Interviewer: The target is a bacterial protein containing a DUF1579 domain, and the binder is a nanobody.

Target sequence: MTTDFIGRPHDFDFLVGRWHIANRRLRERHVGCTEWIHFDATTQAFSHLGGLVSVDDNVFTDLGAGGLSFRTLDVAARRWNIYWVSSRDGKLSAPVSGGWNGDRGEFLGTDEDGGRTVRARFLWERLGPDRARWSQDFATIGQDGAPDGPWETNWVMDFSRLAG

Starting nanobody: DVQLVESGGGLVQPGGSLRLSCAYSGSTSGIDAMDWYRQAPGKERELVAGILFNYYGRADSTNYADSVKGRFTISRDSAKNTVYLQMNSLKPEDTAVYYCNALVFEGRFTYNYWGQGTQVTVSS

A model of the two together, with the target as the first chain:
Amino acid sequence: MTTDFIGRPHDFDFLVGRWHIANRRLRERHVGCTEWIHFDATTQAFSHLGGLVSVDDNVFTDLGAGGLSFRTLDVAARRWNIYWVSSRDGKLSAPVSGGWNGDRGEFLGTDEDGGRTVRARFLWERLGPDRARWSQDFATIGQDGAPDGPWETNWVMDFSRLAG
Amino acid sequence: DVQLVESGGGLVQPGGSLRLSCAYSGSTSGIDAMDWYRQAPGKERELVAGILFNYYGRADSTNYADSVKGRFTISRDSAKNTVYLQMNSLKPEDTAVYYCNALVFEGRFTYNYWGQGTQVTVSS
Repeated sequence: MTTDFIGRPHDFDFLVGRWHIANRRLRERHVGCTEWIHFDATTQAFSHLGGLVSVDDNVFTDLGAGGLSFRTLDVAARRWNIYWVSSRDGKLSAPVSGGWNGDRGEFLGTDEDGGRTVRARFLWERLGPDRARWSQDFATIGQDGAPDGPWETNWVMDFSRLAG
Repeated sequence: DVQLVESGGGLVQPGGSLRLSCAYSGSTSGIDAMDWYRQAPGKERELVAGILFNYYGRADSTNYADSVKGRFTISRDSAKNTVYLQMNSLKPEDTAVYYCNALVFEGRFTYNYWGQGTQVTVSS
């Protein structure tokens, strides 16, 4: 929990509808890589349970693959938990948790990269009614479990609302 | 794990053609993209051509460096588990070691696998 980021009902209602997503993913992590692989996706998003649940169903049109992302609000904690399920294997990710400060969202957690723990951060930006950005950052963890390097962005999604 | 075996390099005169092959094996149903890179002596490795794998009957998406566009063609034959780089109208500046790369998205992680390279030399 940060003192600046709070979860509230309807925080993700901006996402409801259909979107084109321009994806880029960093080709190599933590080696100063500047090369990105680009691919397109579309998504359809919904809000449920009075703004406590948000779901989007992604189709990666260039890859013939997809994934489902959903987030749930823990009302008492004022914290969202965000999950991902890939069409490749159906496995549920560990969540990242956080909230919003104005039009910026920050969600933190950990993940496993080949048996090694990394710190994960999602950043959301509401950029008007027809635009949004999501990004994923990783940071390495030192021998004592503390962060031992800066955040490195390795995946960016640029959302553009589709008519319809 | 993905394993890559490159072939087809060699010595060729300016204006000539070569076809490079990259045979892939292992976890091949998980490959999201394959690319050809090259590295000339004293230069940084650069992307030459790439292909995104589409598993659901749509055409694969391809891309090219400006320096090779119109001269090089990347393609794949999924029945042979092979990606090709057809190189036409070769120039001395195309001289390099050419590397095949396979890229796998696994959850929120990106993994790369590299071949060992094949030398292409364009010399009169």

Where does it sit?

Designer: Across several strands and loops. The binder's CDR3 lies along target Arg25, Arg27 and Arg29 and reaches acidic Asp111, while CDR2 rests near target Asp62 and Leu63. Numbering is sequential along each chain, with no antibody scheme. All structures and effects of swaps here are inferred from computer predictions, not measured.

Interviewer: What does Y56T/F109H do?

Designer: It is expected to be a stronger binder, and becomes the current lead. In CDR2, Thr56 rests on target Asp62, whereas tyrosine lay on Gly64. In CDR3, His109 keeps phenylalanine's contact with target Phe138 and adds hydrogen bonds to Asp111 and the Glu112 backbone. A polar ring plausibly suits this acidic patch, though either swap could be responsible.

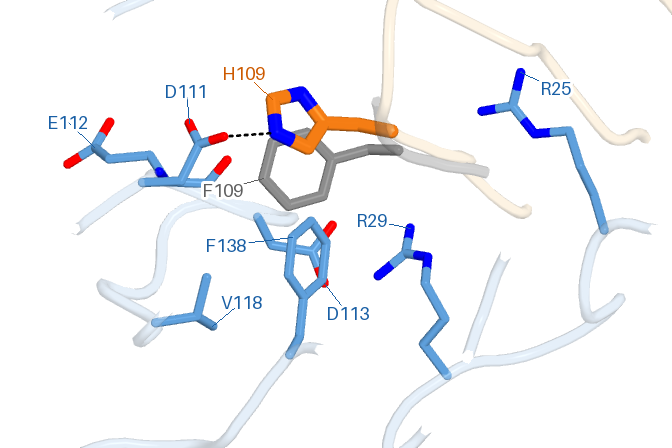
F109H near target Asp111, Glu112 and Phe138, with the old side chain gray, the new one orange and target residues blue. Dashes in these pictures mark polar contacts in a single prediction; some don't hold up in repeat predictions, and the text doesn't count them.

Interviewer: And G30N/D32H/L103F/T110S?

Designer: A much weaker binder is expected, with no reliable placement on the target. In the lead, CDR1's Gly30 and Asp32 hold target Arg88, Leu103 fits against target Arg27 and Ile37, and Thr110's backbone bonds to target Arg29. Lost charge or added bulk could be to blame.

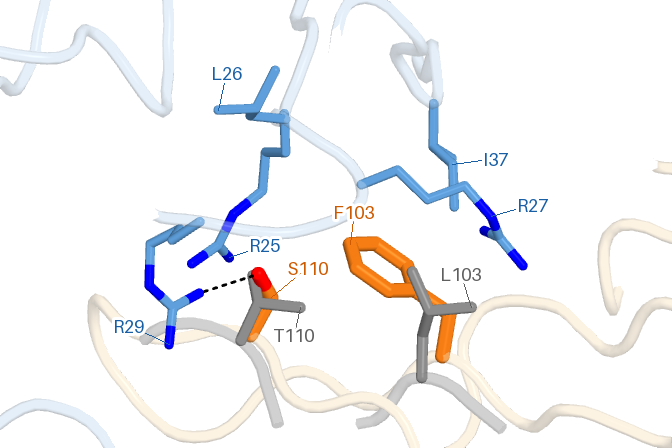
T110S and L103F near target Arg27, Arg29 and Ile37.

Interviewer: How about D32Y/T56V?

Designer: This variant is expected to bind much more weakly. Tyr32 finds target Ile37, Leu63 and the His38 backbone, but gives up aspartate's salt bridge to Arg88. Val56 touches target Asp62, as threonine does. The bridge from binder Arg45 to target Glu28 also goes, so lost charge pairing may explain it.

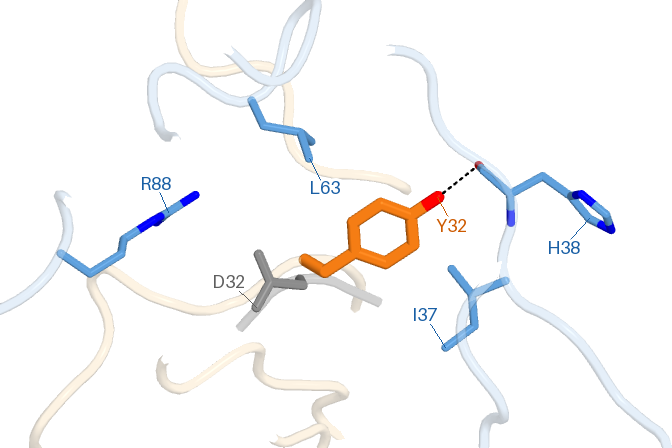
D32Y with target Ile37, His38, Leu63 and Arg88.

Interviewer: What about G30W/D35P/N54D/T110D?

Designer: Expect a much weaker binder, with no trustworthy pose. Proline cannot make Asp35's salt bridge to target Arg27, and aspartate replaces Asn54, which hydrogen-bonds to target Asp62, with a like charge. Both are plausible liabilities, but the swaps can't be separated.

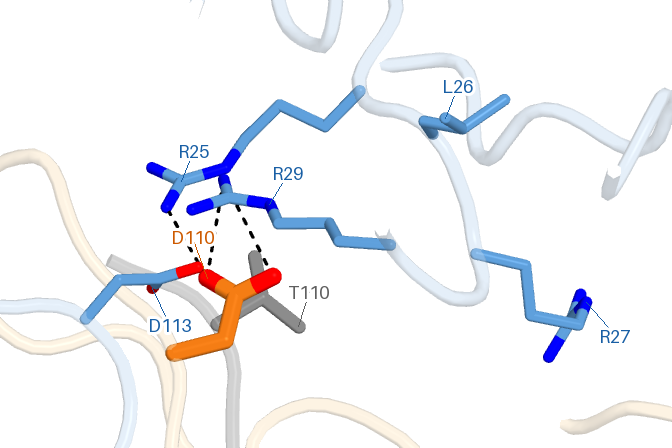
T110D near target Arg25, Arg27, Arg29 and Asp113.

Interviewer: How does G30S/A33V/F105Y/H109R fare?

Designer: It is expected to be a weaker binder. Arg109 forms salt bridges with target Asp111 and Glu112 but leaves Phe138, and Val33 gains contact with target Ile37. Tyr105 loses phenylalanine's contacts with target Ile37 and Phe39, while positions 30 and 105 lose their backbone bonds to target Arg88. The new charge pairs apparently don't compensate.

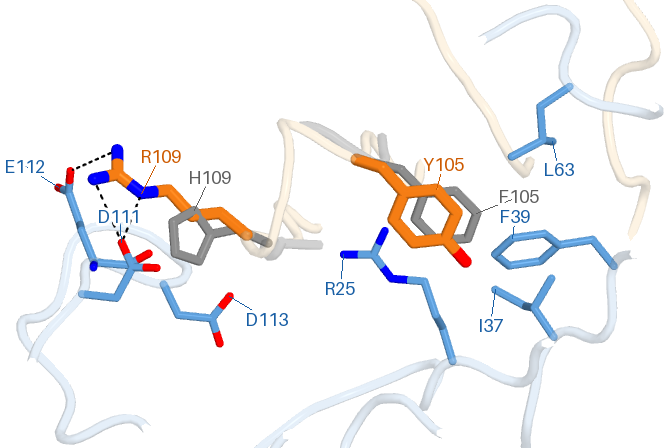
H109R and F105Y with target Ile37, Phe39, Asp111 and Glu112.

Interviewer: And G30D/D35A?

Designer: The expectation is a much weaker binder. Asp30 only grazes target Arg88, where glycine made a backbone bond. Ala35 loses the salt bridge to target Arg27, and the Arg45 bridge to target Glu28 disappears too. Binder Tyr37 and Asn101 now hydrogen-bond to that Arg27, but neutral partners may be poor substitutes for an acid.

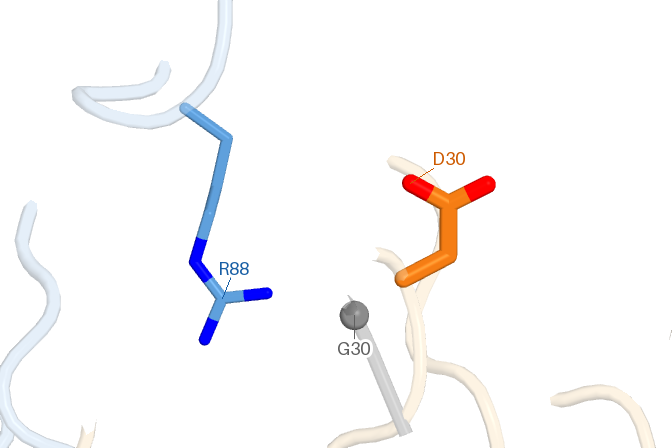
G30D beside target Arg88.

Interviewer: What happens with G107D/R108F/T110I/Y111V?

Designer: It is expected to be a far weaker binder, and its position is uncertain. These swaps all fall in CDR3, where the backbones of Gly107, Arg108 and Thr110 bond to target Arg25, Gln136 and Arg29, respectively; Tyr111 makes little contact. Replacing flexible glycine might distort that stretch.

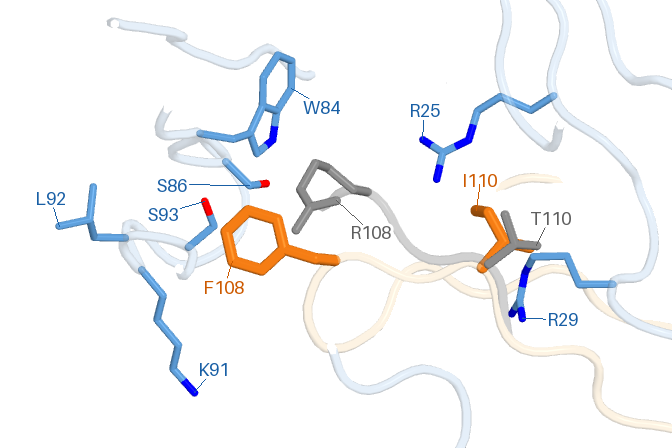
R108F and T110I, overlaid on the lead's pose, near target Arg25, Arg29 and Trp84.

Interviewer: What about Y55K/L103I?

Designer: This one is expected to be a stronger binder, and takes over as the current lead. Lys55 keeps tyrosine's backbone bond to target Asp62 and contact with Leu63, despite bringing positive charge near Arg88. Ile103 touches target Arg27 and Ile37, as leucine did. Binder His109 and Thr110 settle against target Asp111 and Arg29, but the contacts don't clearly explain the gain.

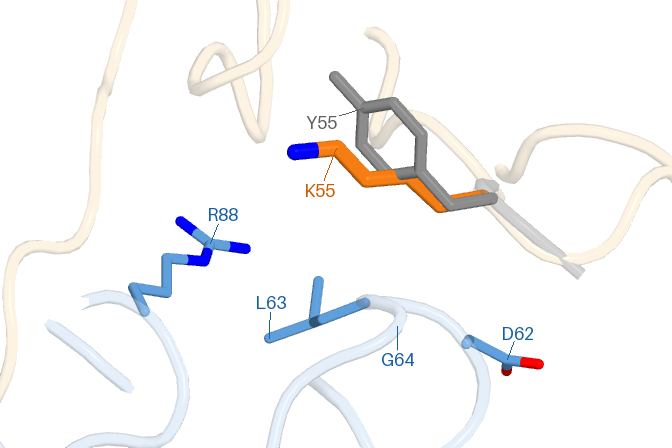
Y55K with target Asp62, Leu63 and Arg88.

Interviewer: And A33V/E106L?

Designer: It is expected to be a comparable binder, so the lead stays. Val33 rests on target Ile37, which alanine only brushed, although binder Leu52 loses that contact. Leu106 lies against target Asp89, removing glutamate's like-charge pairing. Both look sensible, yet together they make no clear difference.

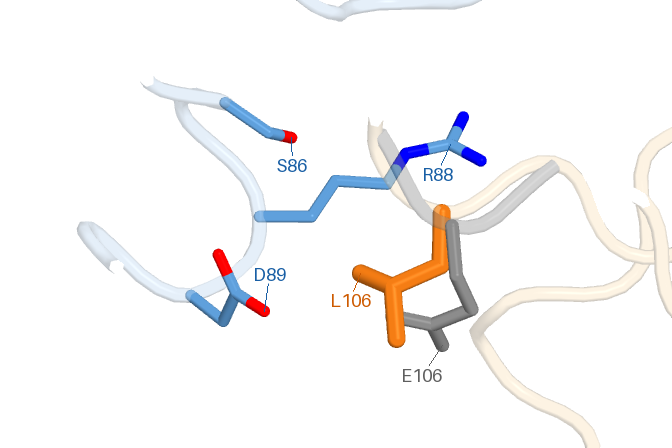
E106L near target Ser86, Arg88 and Asp89.

Interviewer: What does D32E/N112Q do?

Designer: It is expected to make a much weaker binder. Glu32 keeps the bridge to target Arg88, and Gln112, in CDR3, keeps the bond to the target's Arg27 backbone while also touching Glu28. However, binder Asn63, Thr110 and Trp114 lose target Arg27, Arg29 and Glu28, respectively. Longer side chains may shift the fit, though so large a drop is hard to explain.

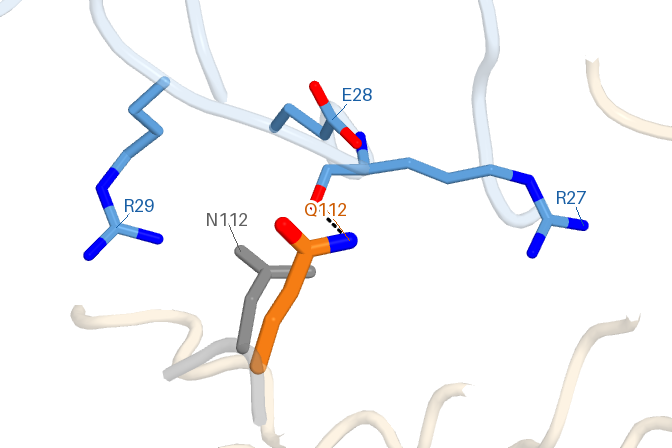
N112Q beside target Arg27, Glu28 and Arg29.

Interviewer: How about A33V/R58G/E106L/R108L?

Designer: A stronger binder is expected, and all these swaps enter the current lead. Val33 and Leu106 again meet target Ile37 and Asp89. That pair was neutral alone, which points to R58G, R108L or the combination. Position 58, in CDR2, has no lasting target contact either way. Leu108 gives up arginine's salt bridge to target Asp111, but keeps the backbone bond to Gln136 and contacts with Trp84, Phe122 and Trp155. That aromatic pocket may prefer an uncharged occupant.

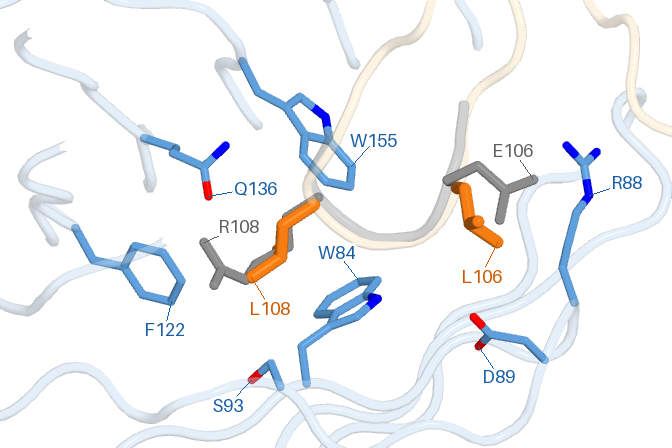
R108L and E106L with target Trp84, Asp89, Phe122 and Trp155.

Interviewer: And N54Q/F105Y?

Designer: This is expected to be a weaker binder. Gln54 still hydrogen-bonds to target Asp62 but no longer nestles against it. Tyr105 loses target Phe39, as it did earlier, and binder Ile103 slips off target Ile37. The added hydroxyl may fit this greasy patch poorly, though F105Y never appears alone.

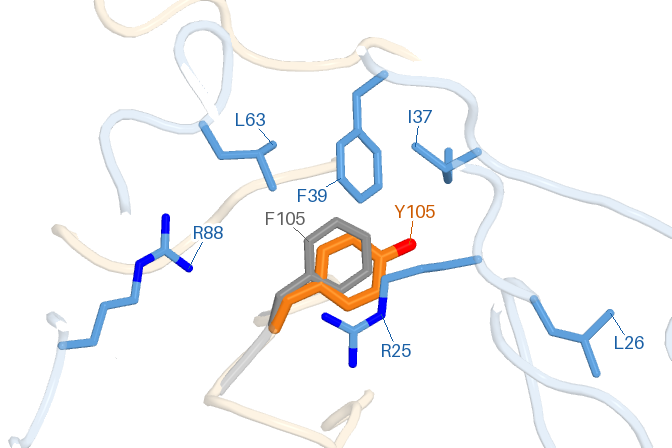
F105Y with target Arg25, Ile37 and Phe39.

Interviewer: What about K55Y/T56Y/L108M/T110S?

Designer: We expect a weaker binder. Both restored tyrosines reach target Gly64, but Met108 loses Trp84 and Trp155 in the target's pocket. Ser110 hydrogen-bonds to target Arg29, yet loses threonine's close fit there and its bond to Arg25. Poorer CDR3 packing is a plausible cause.

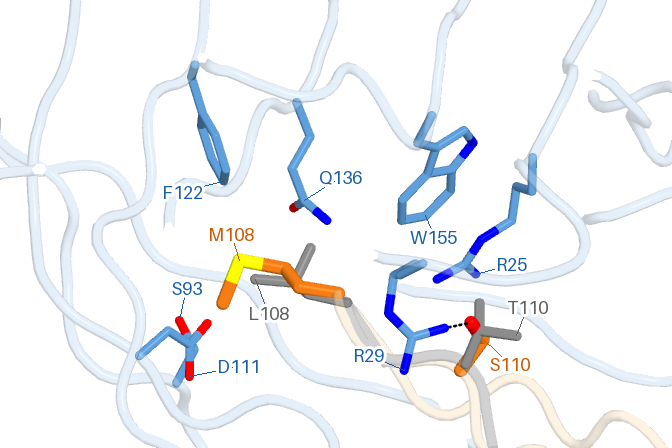
L108M and T110S with target Arg25, Arg29, Phe122 and Trp155.

Interviewer: How does D35E/G50I/F105H/G107L fare?

Designer: It is expected to be a much weaker binder, without a dependable pose. The swaps lengthen the acid paired with target Arg27, put a polar ring where Phe105 meets target Ile37 and Phe39, and replace glycines near target Arg27 and Arg25 with bulky residues. Crowding is possible, but unproven.

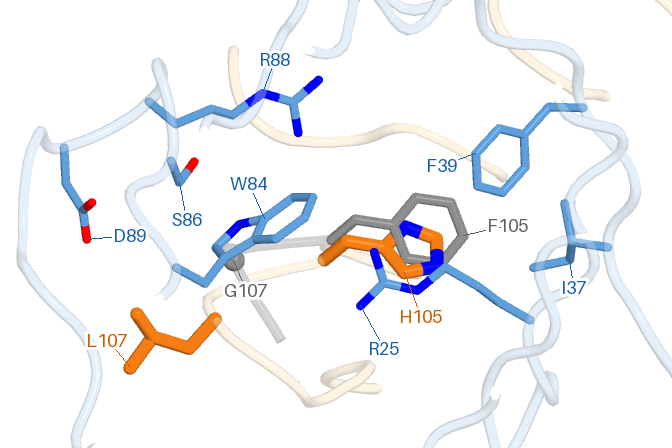
G107L and F105H, overlaid on the lead's pose, near target Arg25, Ile37 and Phe39.

Interviewer: And L52H/T56V/F105D/T110I?

Designer: Again a much weaker binder is expected, with no convincing placement. In the lead, Leu52 and Phe105 cover the target's hydrophobic Leu63, Ile37 and Phe39, which histidine and aspartate probably suit poorly. Val56, near target Asp62, lacks threonine's hydroxyl, and so does Ile110, where the lead hydrogen-bonds to target Arg25.

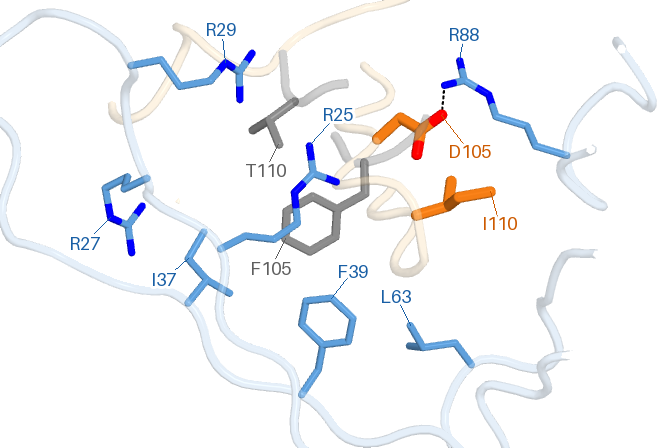
F105D and T110I with target Arg25, Arg29, Ile37 and Phe39.

Interviewer: Which design comes out best overall?

Designer: The one carrying A33V/Y55K/Y56T/R58G/L103I/E106L/R108L/F109H. It is expected to be a much stronger binder than the start, with a confidently modelled interface.

Final nanobody: DVQLVESGGGLVQPGGSLRLSCAYSGSTSGIDVMDWYRQAPGKERELVAGILFNKTGGADSTNYADSVKGRFTISRDSAKNTVYLQMNSLKPEDTAVYYCNAIVFLGLHTYNYWGQGTQVTVSS

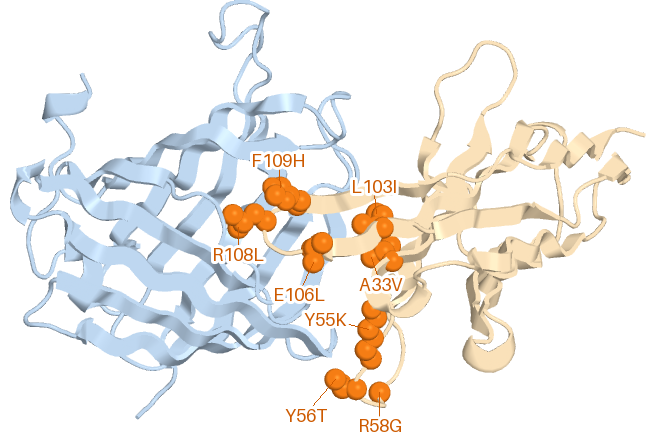
The final complex, target pale blue and binder pale orange, with side chains that differ from the start as orange spheres.

Interviewer: So what does this target want from a binder?

Designer: The predictions favor aspartates at binder positions 32 and 35, facing target Arg88 and Arg27, with Asn54 bonding to target Asp62 and Asn112 to the target's Arg27 backbone. They favor hydrophobic residues on the nonpolar patches: Leu52 on target Leu63, Ile103 and Phe105 around target Ile37 and Phe39, and Leu108 among target Trp84, Phe122 and Trp155. CDR3 does best with Gly107 and Thr110 by target Arg25 and Arg29, and His109 between target Asp111 and Phe138.

They disfavor removing or lengthening those aspartates, adding polarity at 105, and replacing Gly30, Gly107 or Thr110. Since swaps always come in groups, each single-position preference remains an inference.